Fitting an antibody to an ArsR/SmtB family transcription factor

How does an antibody grip a surface where arginines and aspartates lie close to aromatic and greasy side chains? A charge that suits one neighbour may repel the next, and a polar group that gives up water needs a new partner. This is the problem posed by our target, a metalloregulator ArsR/SmtB family transcription factor from Halieaceae, or possibly one domain of it.

Target: MDAHQVFSVLANETRLRCLNLVLRYDEICVCELVDTLGISQPTVSKALSALKQAGILADRRDARWTYYRKNPAMPEWIGAIVSSTLRHLRHLEPYRGDSDRFVPQMAMGGGGKCAV

Starting antibody Fv: VH: QVQLQQSDAELVKPGASVKISCKASGYTDDFFYFHWVKQKPEQGLEWIGYIEIDDGFTKYNEKFKGKATLTADKSSSTAYMQLNSLTSEDSAVYFCKMGTGYYWGQGTTLTVSS VL: DIVMTQSQKFMSTSLGNRVSVTCKASQNLPNFLAWFQQKPGQSPKTLIYSVRSRASGVPDRFTGSGSGTDFTLTINNVQSEDLAEYFCQQLDYYLYTFGGGTKLEIK

This is the structural model for those sequences.
Amino acid sequence: MDAHQVFSVLANETRLRCLNLVLRYDEICVCELVDTLGISQPTVSKALSALKQAGILADRRDARWTYYRKNPAMPEWIGAIVSSTLRHLRHLEPYRGDSDRFVPQMAMGGGGKCAV
Amino acid sequence: QVQLQQSDAELVKPGASVKISCKASGYTDDFFYFHWVKQKPEQGLEWIGYIEIDDGFTKYNEKFKGKATLTADKSSSTAYMQLNSLTSEDSAVYFCKMGTGYYWGQGTTLTVSS
Amino acid sequence: DIVMTQSQKFMSTSLGNRVSVTCKASQNLPNFLAWFQQKPGQSPKTLIYSVRSRASGVPDRFTGSGSGTDFTLTINNVQSEDLAEYFCQQLDYYLYTFGGGTKLEIK
């Protein structure tokens, strides 16, 4: 993926909000992001899929839920752009508020799965 | 499980300063926000500000600028609130909390007595 | 700043009843609203986040509802241990503001 495609993927508030949370935690379920962001599941899922296609996130599927994490194979130069961007954004709204509102399902006594 | 342990109750004289601590233990992220909340009887809960443990970034309720100073020590996972120029109006229970109410400390009672 | 109003400062009920604690915001909120329980002499405990999601260990008799400016905490089948003060908090804007609280008494 070339540089302008990376910047194009990052030029979206919903994708940046998802990325800010996913890179803080080992693994995040789509449902946790929906609750935190107050954005519909289809919109969140589309944002996460775009970040996966860009090689920034990796996913796994468990029954009917998809979990996302940092892509361990993410190129170093992309990682540097993402890290620098998020360091600036994490103290700005809505990214700061998203971090405060996040309630991880694993911390809720669940087995790391979204409840239905 | 995350736990927040605050320092013991304080009895201080008007005009003095006090420093209240809040230590986090358990699994935590690389960075997170410690919020501070004041509770007086019959006046409810009042948000003071937050500090981000990793880089020390702070935000204050304008009402508490000059009264409260927030600091943190990442290596010990401890946040601090210093209250300056104490008056009887500062007598309250002070809570730290992680994020927007996910975990609360046990509270630190401050009594300012002449 | 967003003002959170709990118009009922006190409520009294009997065991087994249903009670509703209300909270009104001065402007529309997204789903960024939480409810806390505070028993005498204790720190607050999170009951509900994101308007309707129960925190870990919270019985299913506690439910949250509402949207826009009007939010409700409903306690079904009230138990003696529900004697507490209940606060709402908005989490949309960084100057997070609390409702004034509603004290529930069990007669």

All structures and outcomes here come from computer prediction, and none has been measured. Residues are numbered sequentially along each chain. Each step mutates the working design, the best so far, and is compared with it.

Step 1. What happens when heavy-chain Y33F in CDR-H1 and light-chain Y96F in CDR-L3 each remove a hydroxyl? Prediction: the pair is strongly damaging. Heavy-chain Y33 hydrogen-bonds to target H91 and the R90 backbone, and light-chain Y96 to target R96 and D100. The mutant has no reliably placed complex. Lost hydrogen bonds are a plausible cause, but neither mutation can be singled out.

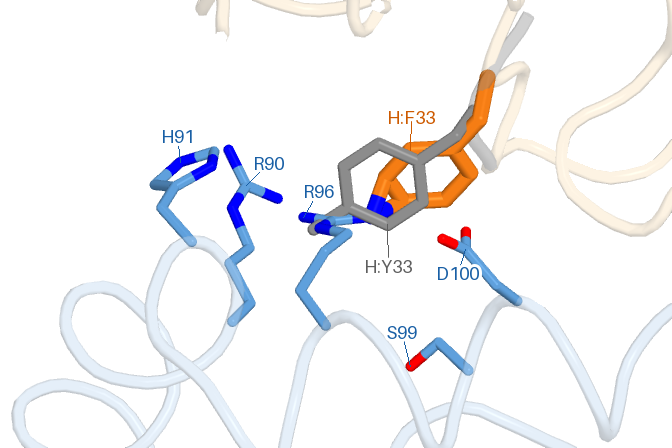
Heavy-chain Y33F near target R90, H91 and R96, with the old side chain gray, the new one orange and target residues blue. Here and below, any dashes link polar atoms that lie close in one sampled model; the discussion ignores those that don't recur across predictions.

Step 2. Does shortening an acid in CDR-H2, heavy-chain E52D, matter? Prediction: the effect is strongly positive, and the mutation enters the working design. Both acids form a salt bridge with target R90 and lie against H91, so these contacts do not explain the gain. Aspartate may hold the same charge with less flexibility.

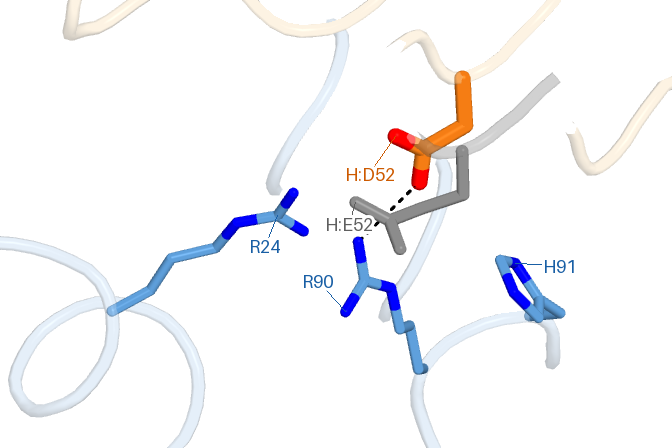
Heavy-chain E52D with target R24, R90 and H91.

Step 3. How do new charges fare, with heavy-chain Y33K and light-chain S53D in CDR-L2? Prediction: they are strongly damaging. In the working design, heavy-chain Y33 now rests on target R96, S99 and D100, while light-chain S53 grazes target D35. No dependable binding arrangement emerges for the mutant. Each new charge could face a like charge on the target.

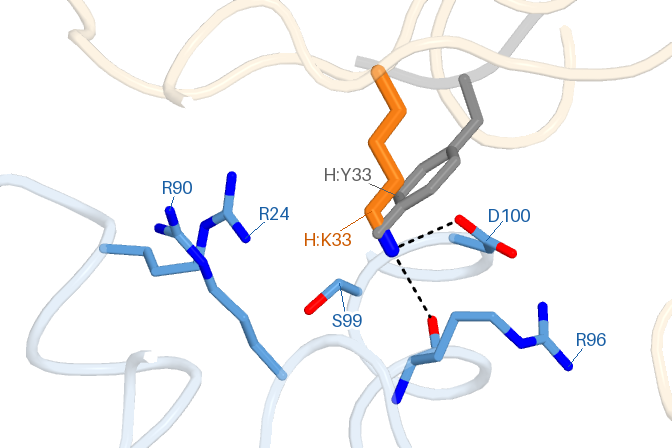
Heavy-chain Y33K with target R96, S99 and D100.

Step 4. Can arginine replace a CDR-L1 ring, as in light-chain F32R? Prediction: the effect is negative. The phenylalanine covers target T36, L37, G38 and R101. Arginine keeps the R101 contact and pairs with target D98, but sits near the positive charges of R17 and R101. Repulsion and lost packing probably outweigh the salt bridge.

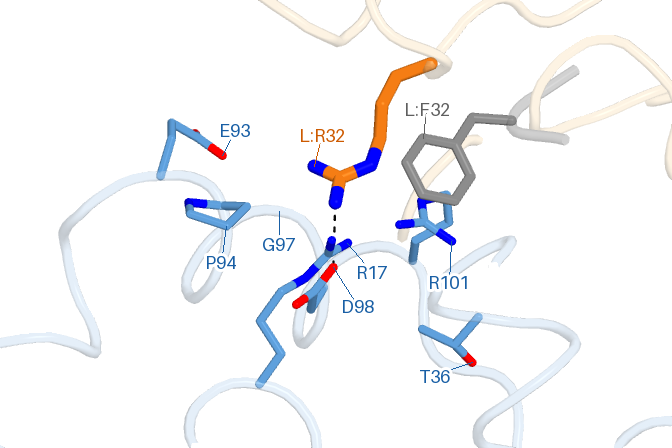
Light-chain F32R with target R17, T36, D98 and R101.

Step 5. What about heavy-chain D54S/D55Y in CDR-H2, together with light-chain Y96A? Prediction: the combination is damaging. The aspartates' salt bridges to target R90 disappear, as does the one from heavy-chain D54 to target R24. The new tyrosine merely leans on R90, and heavy-chain D52 loses its bridge too. Since the light-chain alanine also gives up a hydrogen bond to target R96, the cost cannot be apportioned.

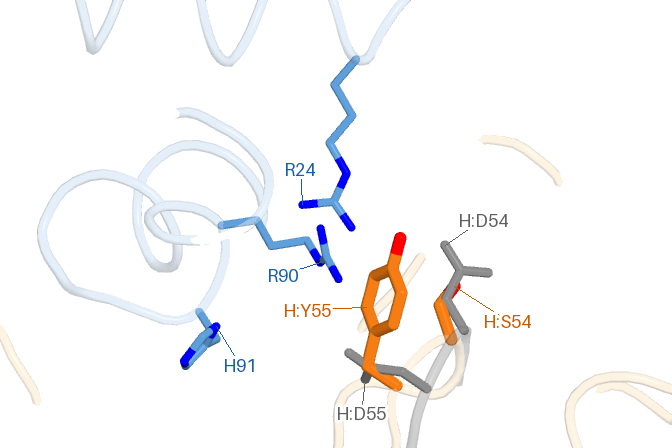
Heavy-chain D54S/D55Y with target R24, R90 and H91.

Step 6. What does a small side chain do in CDR-H3, with heavy-chain G99S? Prediction: it is tolerated, with no real gain, so glycine stays. Glycine only brushes target D100, and serine brushes D100 and F102. There seems to be room here, but little to hold.

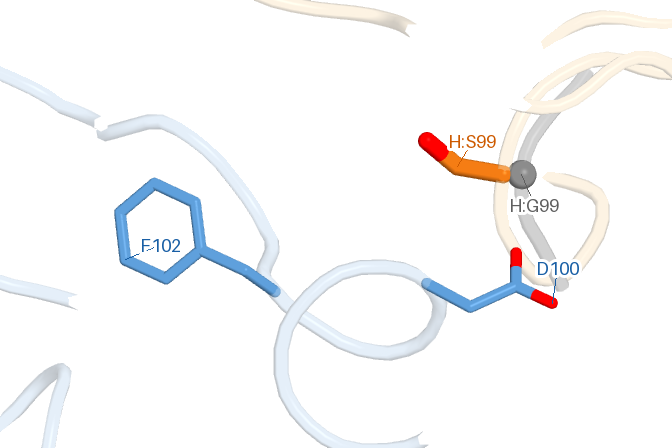
Heavy-chain G99S with target D100 and F102.

Step 7. How do larger rings behave in CDR-H1, with heavy-chain F31W/Y33W? Prediction: the effect is strongly negative. Heavy-chain position 31 loses its contact with target P104, and position 33 keeps R96 and D100 but leaves S99. Heavy-chain Y102 also comes away from target V103. The extra bulk may disturb how the loops sit.

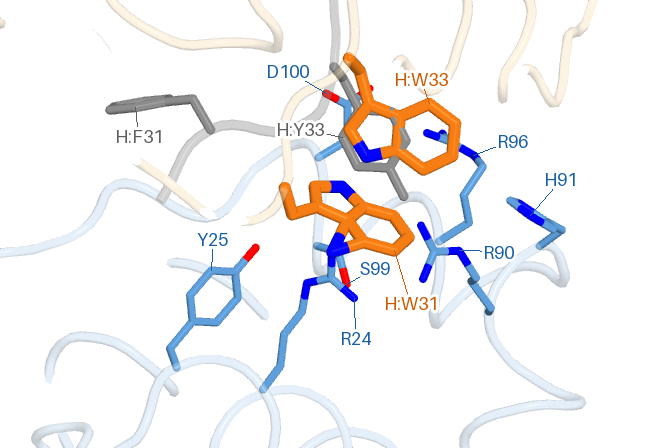
Heavy-chain F31W/Y33W with target R24, Y25, R96 and D100.

Step 8. What follows from heavy-chain Y33H with light-chain S50Y in CDR-L2? Prediction: the effect is neutral, and neither is kept. Histidine leaves target R96 but hydrogen-bonds to D100. Where serine hardly reaches target D35, tyrosine covers D35, V103 and M108 and bonds to the R101 and V103 backbone. However, heavy-chain Y50 and D52 lose their bonds to target R96 and R90, so gains and losses may cancel.

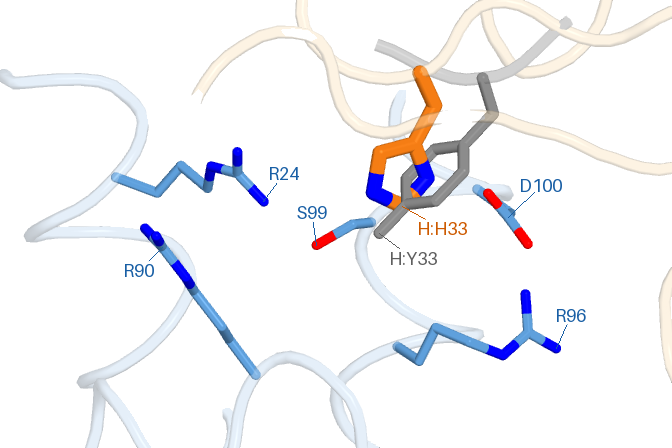
Heavy-chain Y33H with target R96, S99 and D100.

Step 9. What if heavy-chain F32Y/Y102L adds a hydroxyl in CDR-H1 and removes a ring from CDR-H3? Prediction: the pair is advantageous, and both are carried forward. Heavy-chain residue 32 lies on target R24 and Y25 either way. Leucine gives up tyrosine's hydrogen bond to the target R101 backbone but stays on V103. A greasy side chain may suit that valine, though the contacts show no clear source of improvement.

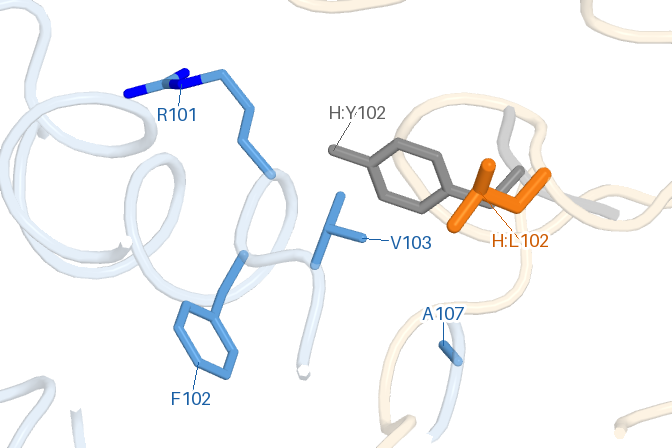
Heavy-chain Y102L with target R101, F102, V103 and A107.

Step 10. How does heavy-chain H35N in CDR-H1 fare alongside light-chain N31H/Y49V, in CDR-L1 and the framework? Prediction: the set is strongly damaging. Heavy-chain residue 35 loses its hydrogen bond to target D100. Light-chain residue 31 trades a bond to the target D35 backbone for contact with G38, and light-chain residue 49 leaves target V103 for M108. Any of these losses could matter.

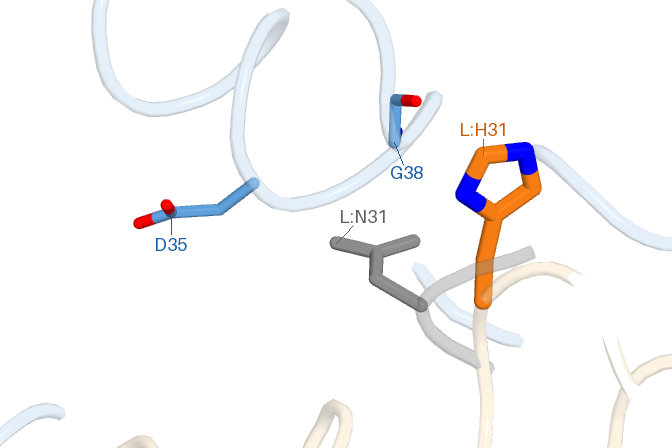
Light-chain N31H with target D35 and G38.

Step 11. What is the effect of the polar substitutions in heavy-chain Y33N/D55H? Prediction: it is strongly negative. Asparagine touches only target D100, whereas tyrosine also reaches R96 and S99 and, in this design, bonds to R24. Histidine lies against target R90 and H91 without aspartate's salt bridge or hydrogen bond. Proximity alone seems a poor substitute for matched chemistry.

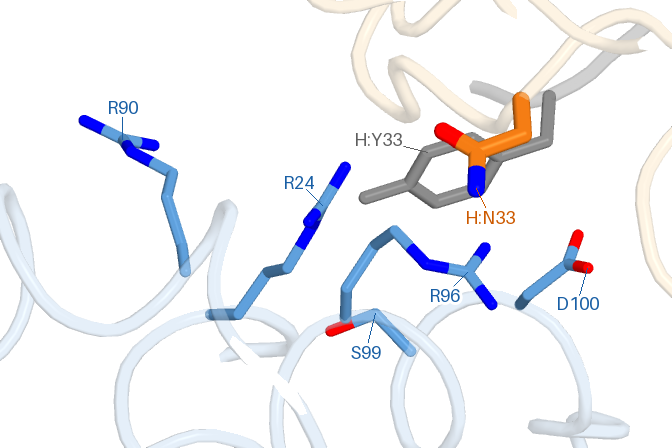
Heavy-chain Y33N with target R24, R96, S99 and D100.

Step 12. What comes of heavy-chain F31K with light-chain V51A/A55F in CDR-L2? Prediction: this is advantageous, and all three join the working design. Phenylalanine's contact with target P104 gives way to lysine resting on Y25 and hydrogen-bonding with R24 through backbone groups. Light-chain F55 reaches target V103 and A107, a nonpolar patch that alanine misses, while light-chain position 51 stays out of contact. Heavy-chain Y33 also regains its bonds to target R90 and H91. The credit belongs to the set.

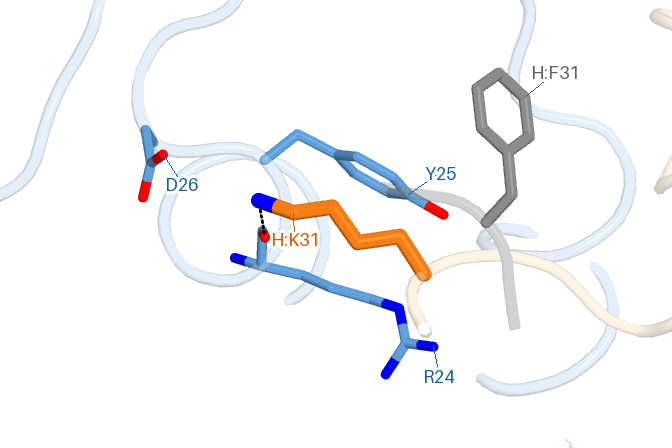
Heavy-chain F31K with target R24, Y25 and D26, the old binder laid onto the new pose.

Step 13. How does heavy-chain Y33F fare when paired with light-chain S53N? Prediction: the effect is negative. Asparagine preserves serine's hydrogen bond to target D35. Phenylalanine stays on target R96 and D100 but cannot bond to H91 or the R90 backbone. The hydroxyl may matter here, although light-chain S50 and F55 also lose packing on target D35 and V103.

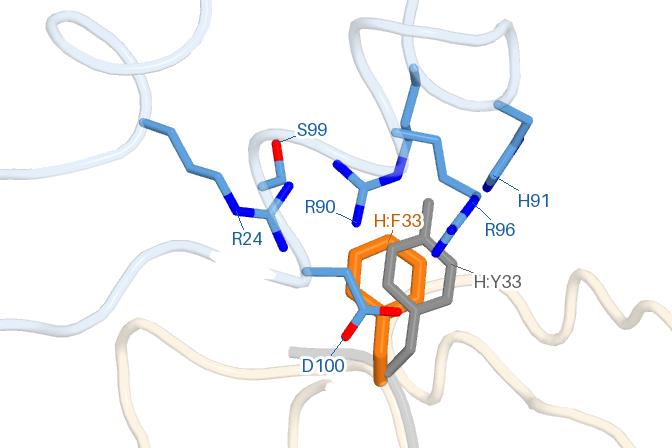
Heavy-chain Y33F with target R90, H91, R96 and D100.

Step 14. What does a ring do in place of a CDR-H3 glycine, heavy-chain G101Y? Prediction: it is tolerated but no better, and is not adopted. Tyrosine reaches target R101 and V103, where glycine has no lasting contact. Meanwhile light-chain R54 and S56 lose their backbone bonds to target G109 and A107, perhaps offsetting the new packing.

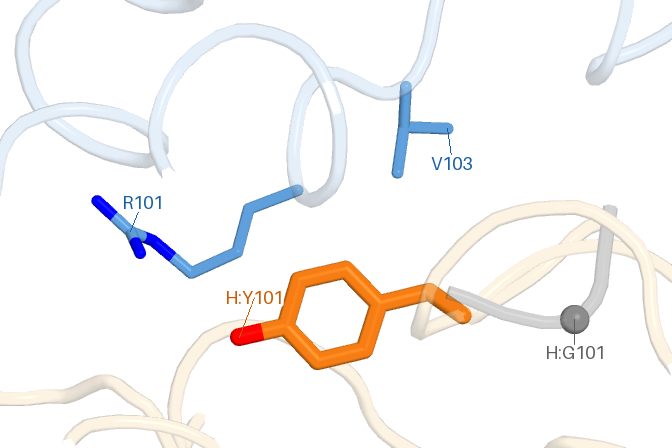
Heavy-chain G101Y with target R101 and V103.

Step 15. What happens with heavy-chain Y33F/G99A/T100A, spanning CDR-H1 and CDR-H3? Prediction: the combination is damaging. Phenylalanine again lacks the bonds to target R90 and H91, and heavy-chain A99 only skims the surface. Heavy-chain A100 keeps the backbone pairing with target D100 but loses threonine's bond to the R101 backbone. The whole antibody shifts, making a single cause hard to identify.

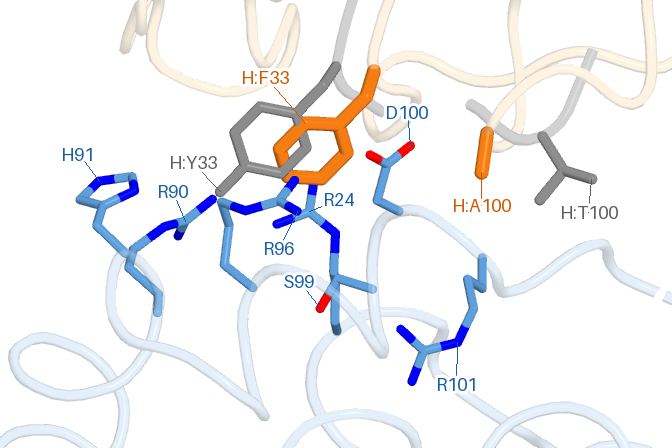
Heavy-chain Y33F/T100A with target R90, H91, D100 and R101.

Step 16. What about heavy-chain Y32H/D52Y with light-chain Y96F? Prediction: there is little change, and the working design stands. Histidine leaves target Y25 and F102, the new tyrosine keeps H91 but lacks the R90 salt bridge, and phenylalanine loses the hydrogen bond to R96. The antibody repositions, and heavy-chain D29 pairs with target R24 while heavy-chain T100 engages target S99 and F102. These contacts may compensate.

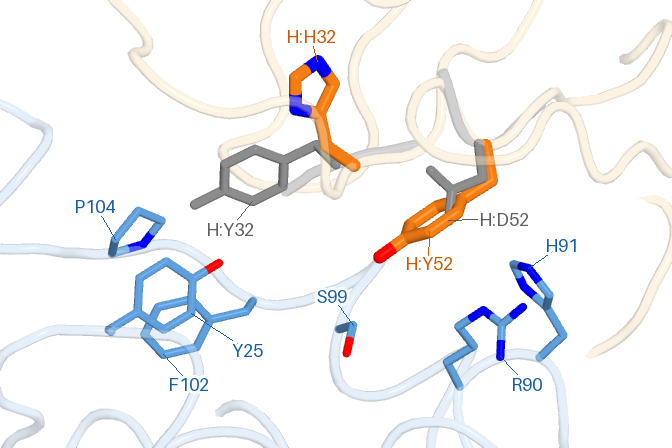
Heavy-chain Y32H/D52Y with target Y25, R90, H91 and F102.

Step 17. Can aliphatic side chains serve in CDR-H1, as in heavy-chain Y32A/Y33L? Prediction: the effect is negative. Alanine loses the packing on target Y25 and F102, and leucine retains R96 and D100 without the bonds to R90 and H91. Heavy-chain D55 also loses its salt bridge with target R90, suggesting that the rings help position neighbouring contacts.

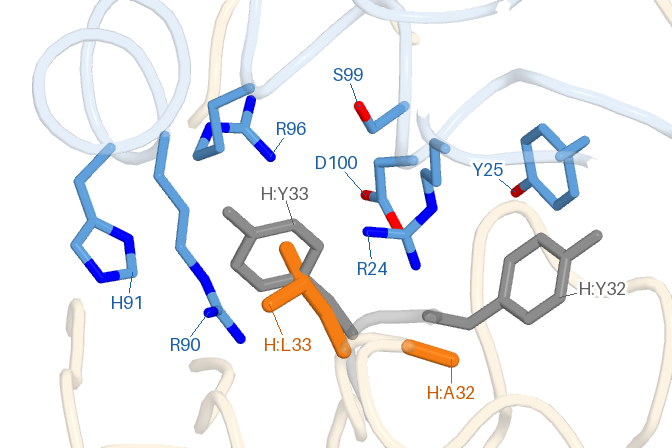
Heavy-chain Y32A/Y33L with target Y25, R90, H91 and R96.

Step 18. How do heavy-chain Y33F/G101Y behave together? Prediction: they are tolerated, without an advantage, and are not kept. Phenylalanine loses the bonds to target R90 and H91, while the new tyrosine covers target R101 and V103. Because heavy-chain G101Y alone is also neutral, the hydroxyl at position 33 appears dispensable in this setting.

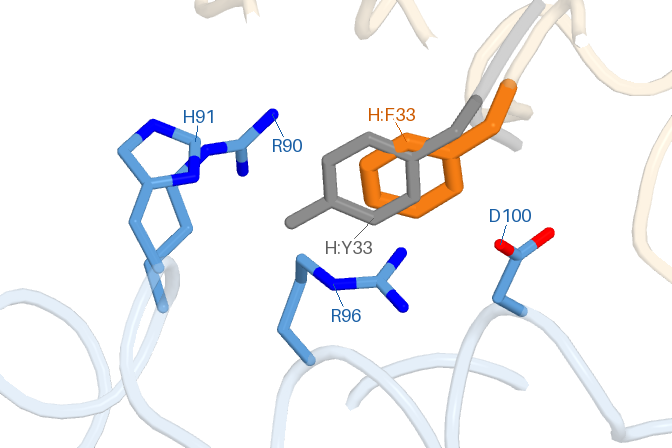
Heavy-chain Y33F with target R90, H91, R96 and D100.

The best design overall is the one from step 12, carrying heavy-chain F31K/F32Y/E52D/Y102L and light-chain V51A/A55F. Its predicted binding is far better than that of the starting antibody, and its interface is modelled with confidence.

Final design: VH: QVQLQQSDAELVKPGASVKISCKASGYTDDKYYFHWVKQKPEQGLEWIGYIDIDDGFTKYNEKFKGKATLTADKSSSTAYMQLNSLTSEDSAVYFCKMGTGLYWGQGTTLTVSS VL: DIVMTQSQKFMSTSLGNRVSVTCKASQNLPNFLAWFQQKPGQSPKTLIYSARSRFSGVPDRFTGSGSGTDFTLTINNVQSEDLAEYFCQQLDYYLYTFGGGTKLEIK

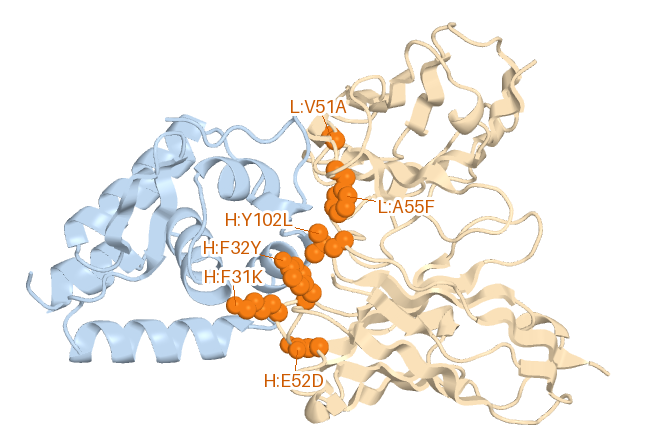
The final complex, with the target pale blue, the binder pale orange and side chains that differ from the start as orange spheres.

So what does this target want? The predictions favor acids at heavy-chain positions 52, 54 and 55 around target R90, with aspartate preferred over glutamate at 52. They favor keeping tyrosine at heavy-chain 33, against target H91, R96 and D100, although that position is never mutated alone and phenylalanine or histidine passes in some combinations. Hydrogen bonds from heavy-chain H35 and T100 hold target D100, and those from heavy-chain Y50 and light-chain Y96 hold target R96.

Around this polar centre, the predictions favor nonpolar or aromatic cover: heavy-chain L102 and light-chain Y49 and F55 on target V103, heavy-chain K31 and Y32 against target Y25, and light-chain F32 on target L37 and R101. Small polar side chains at light-chain 31, 50 and 53 meet target D35. The predictions argue against positive charge at light-chain 32, against removing the CDR-H2 acids without compensation, and against the combinations that put lysine, tryptophan, asparagine or leucine at heavy-chain 33. An added contact offers little predicted benefit when it displaces an existing one.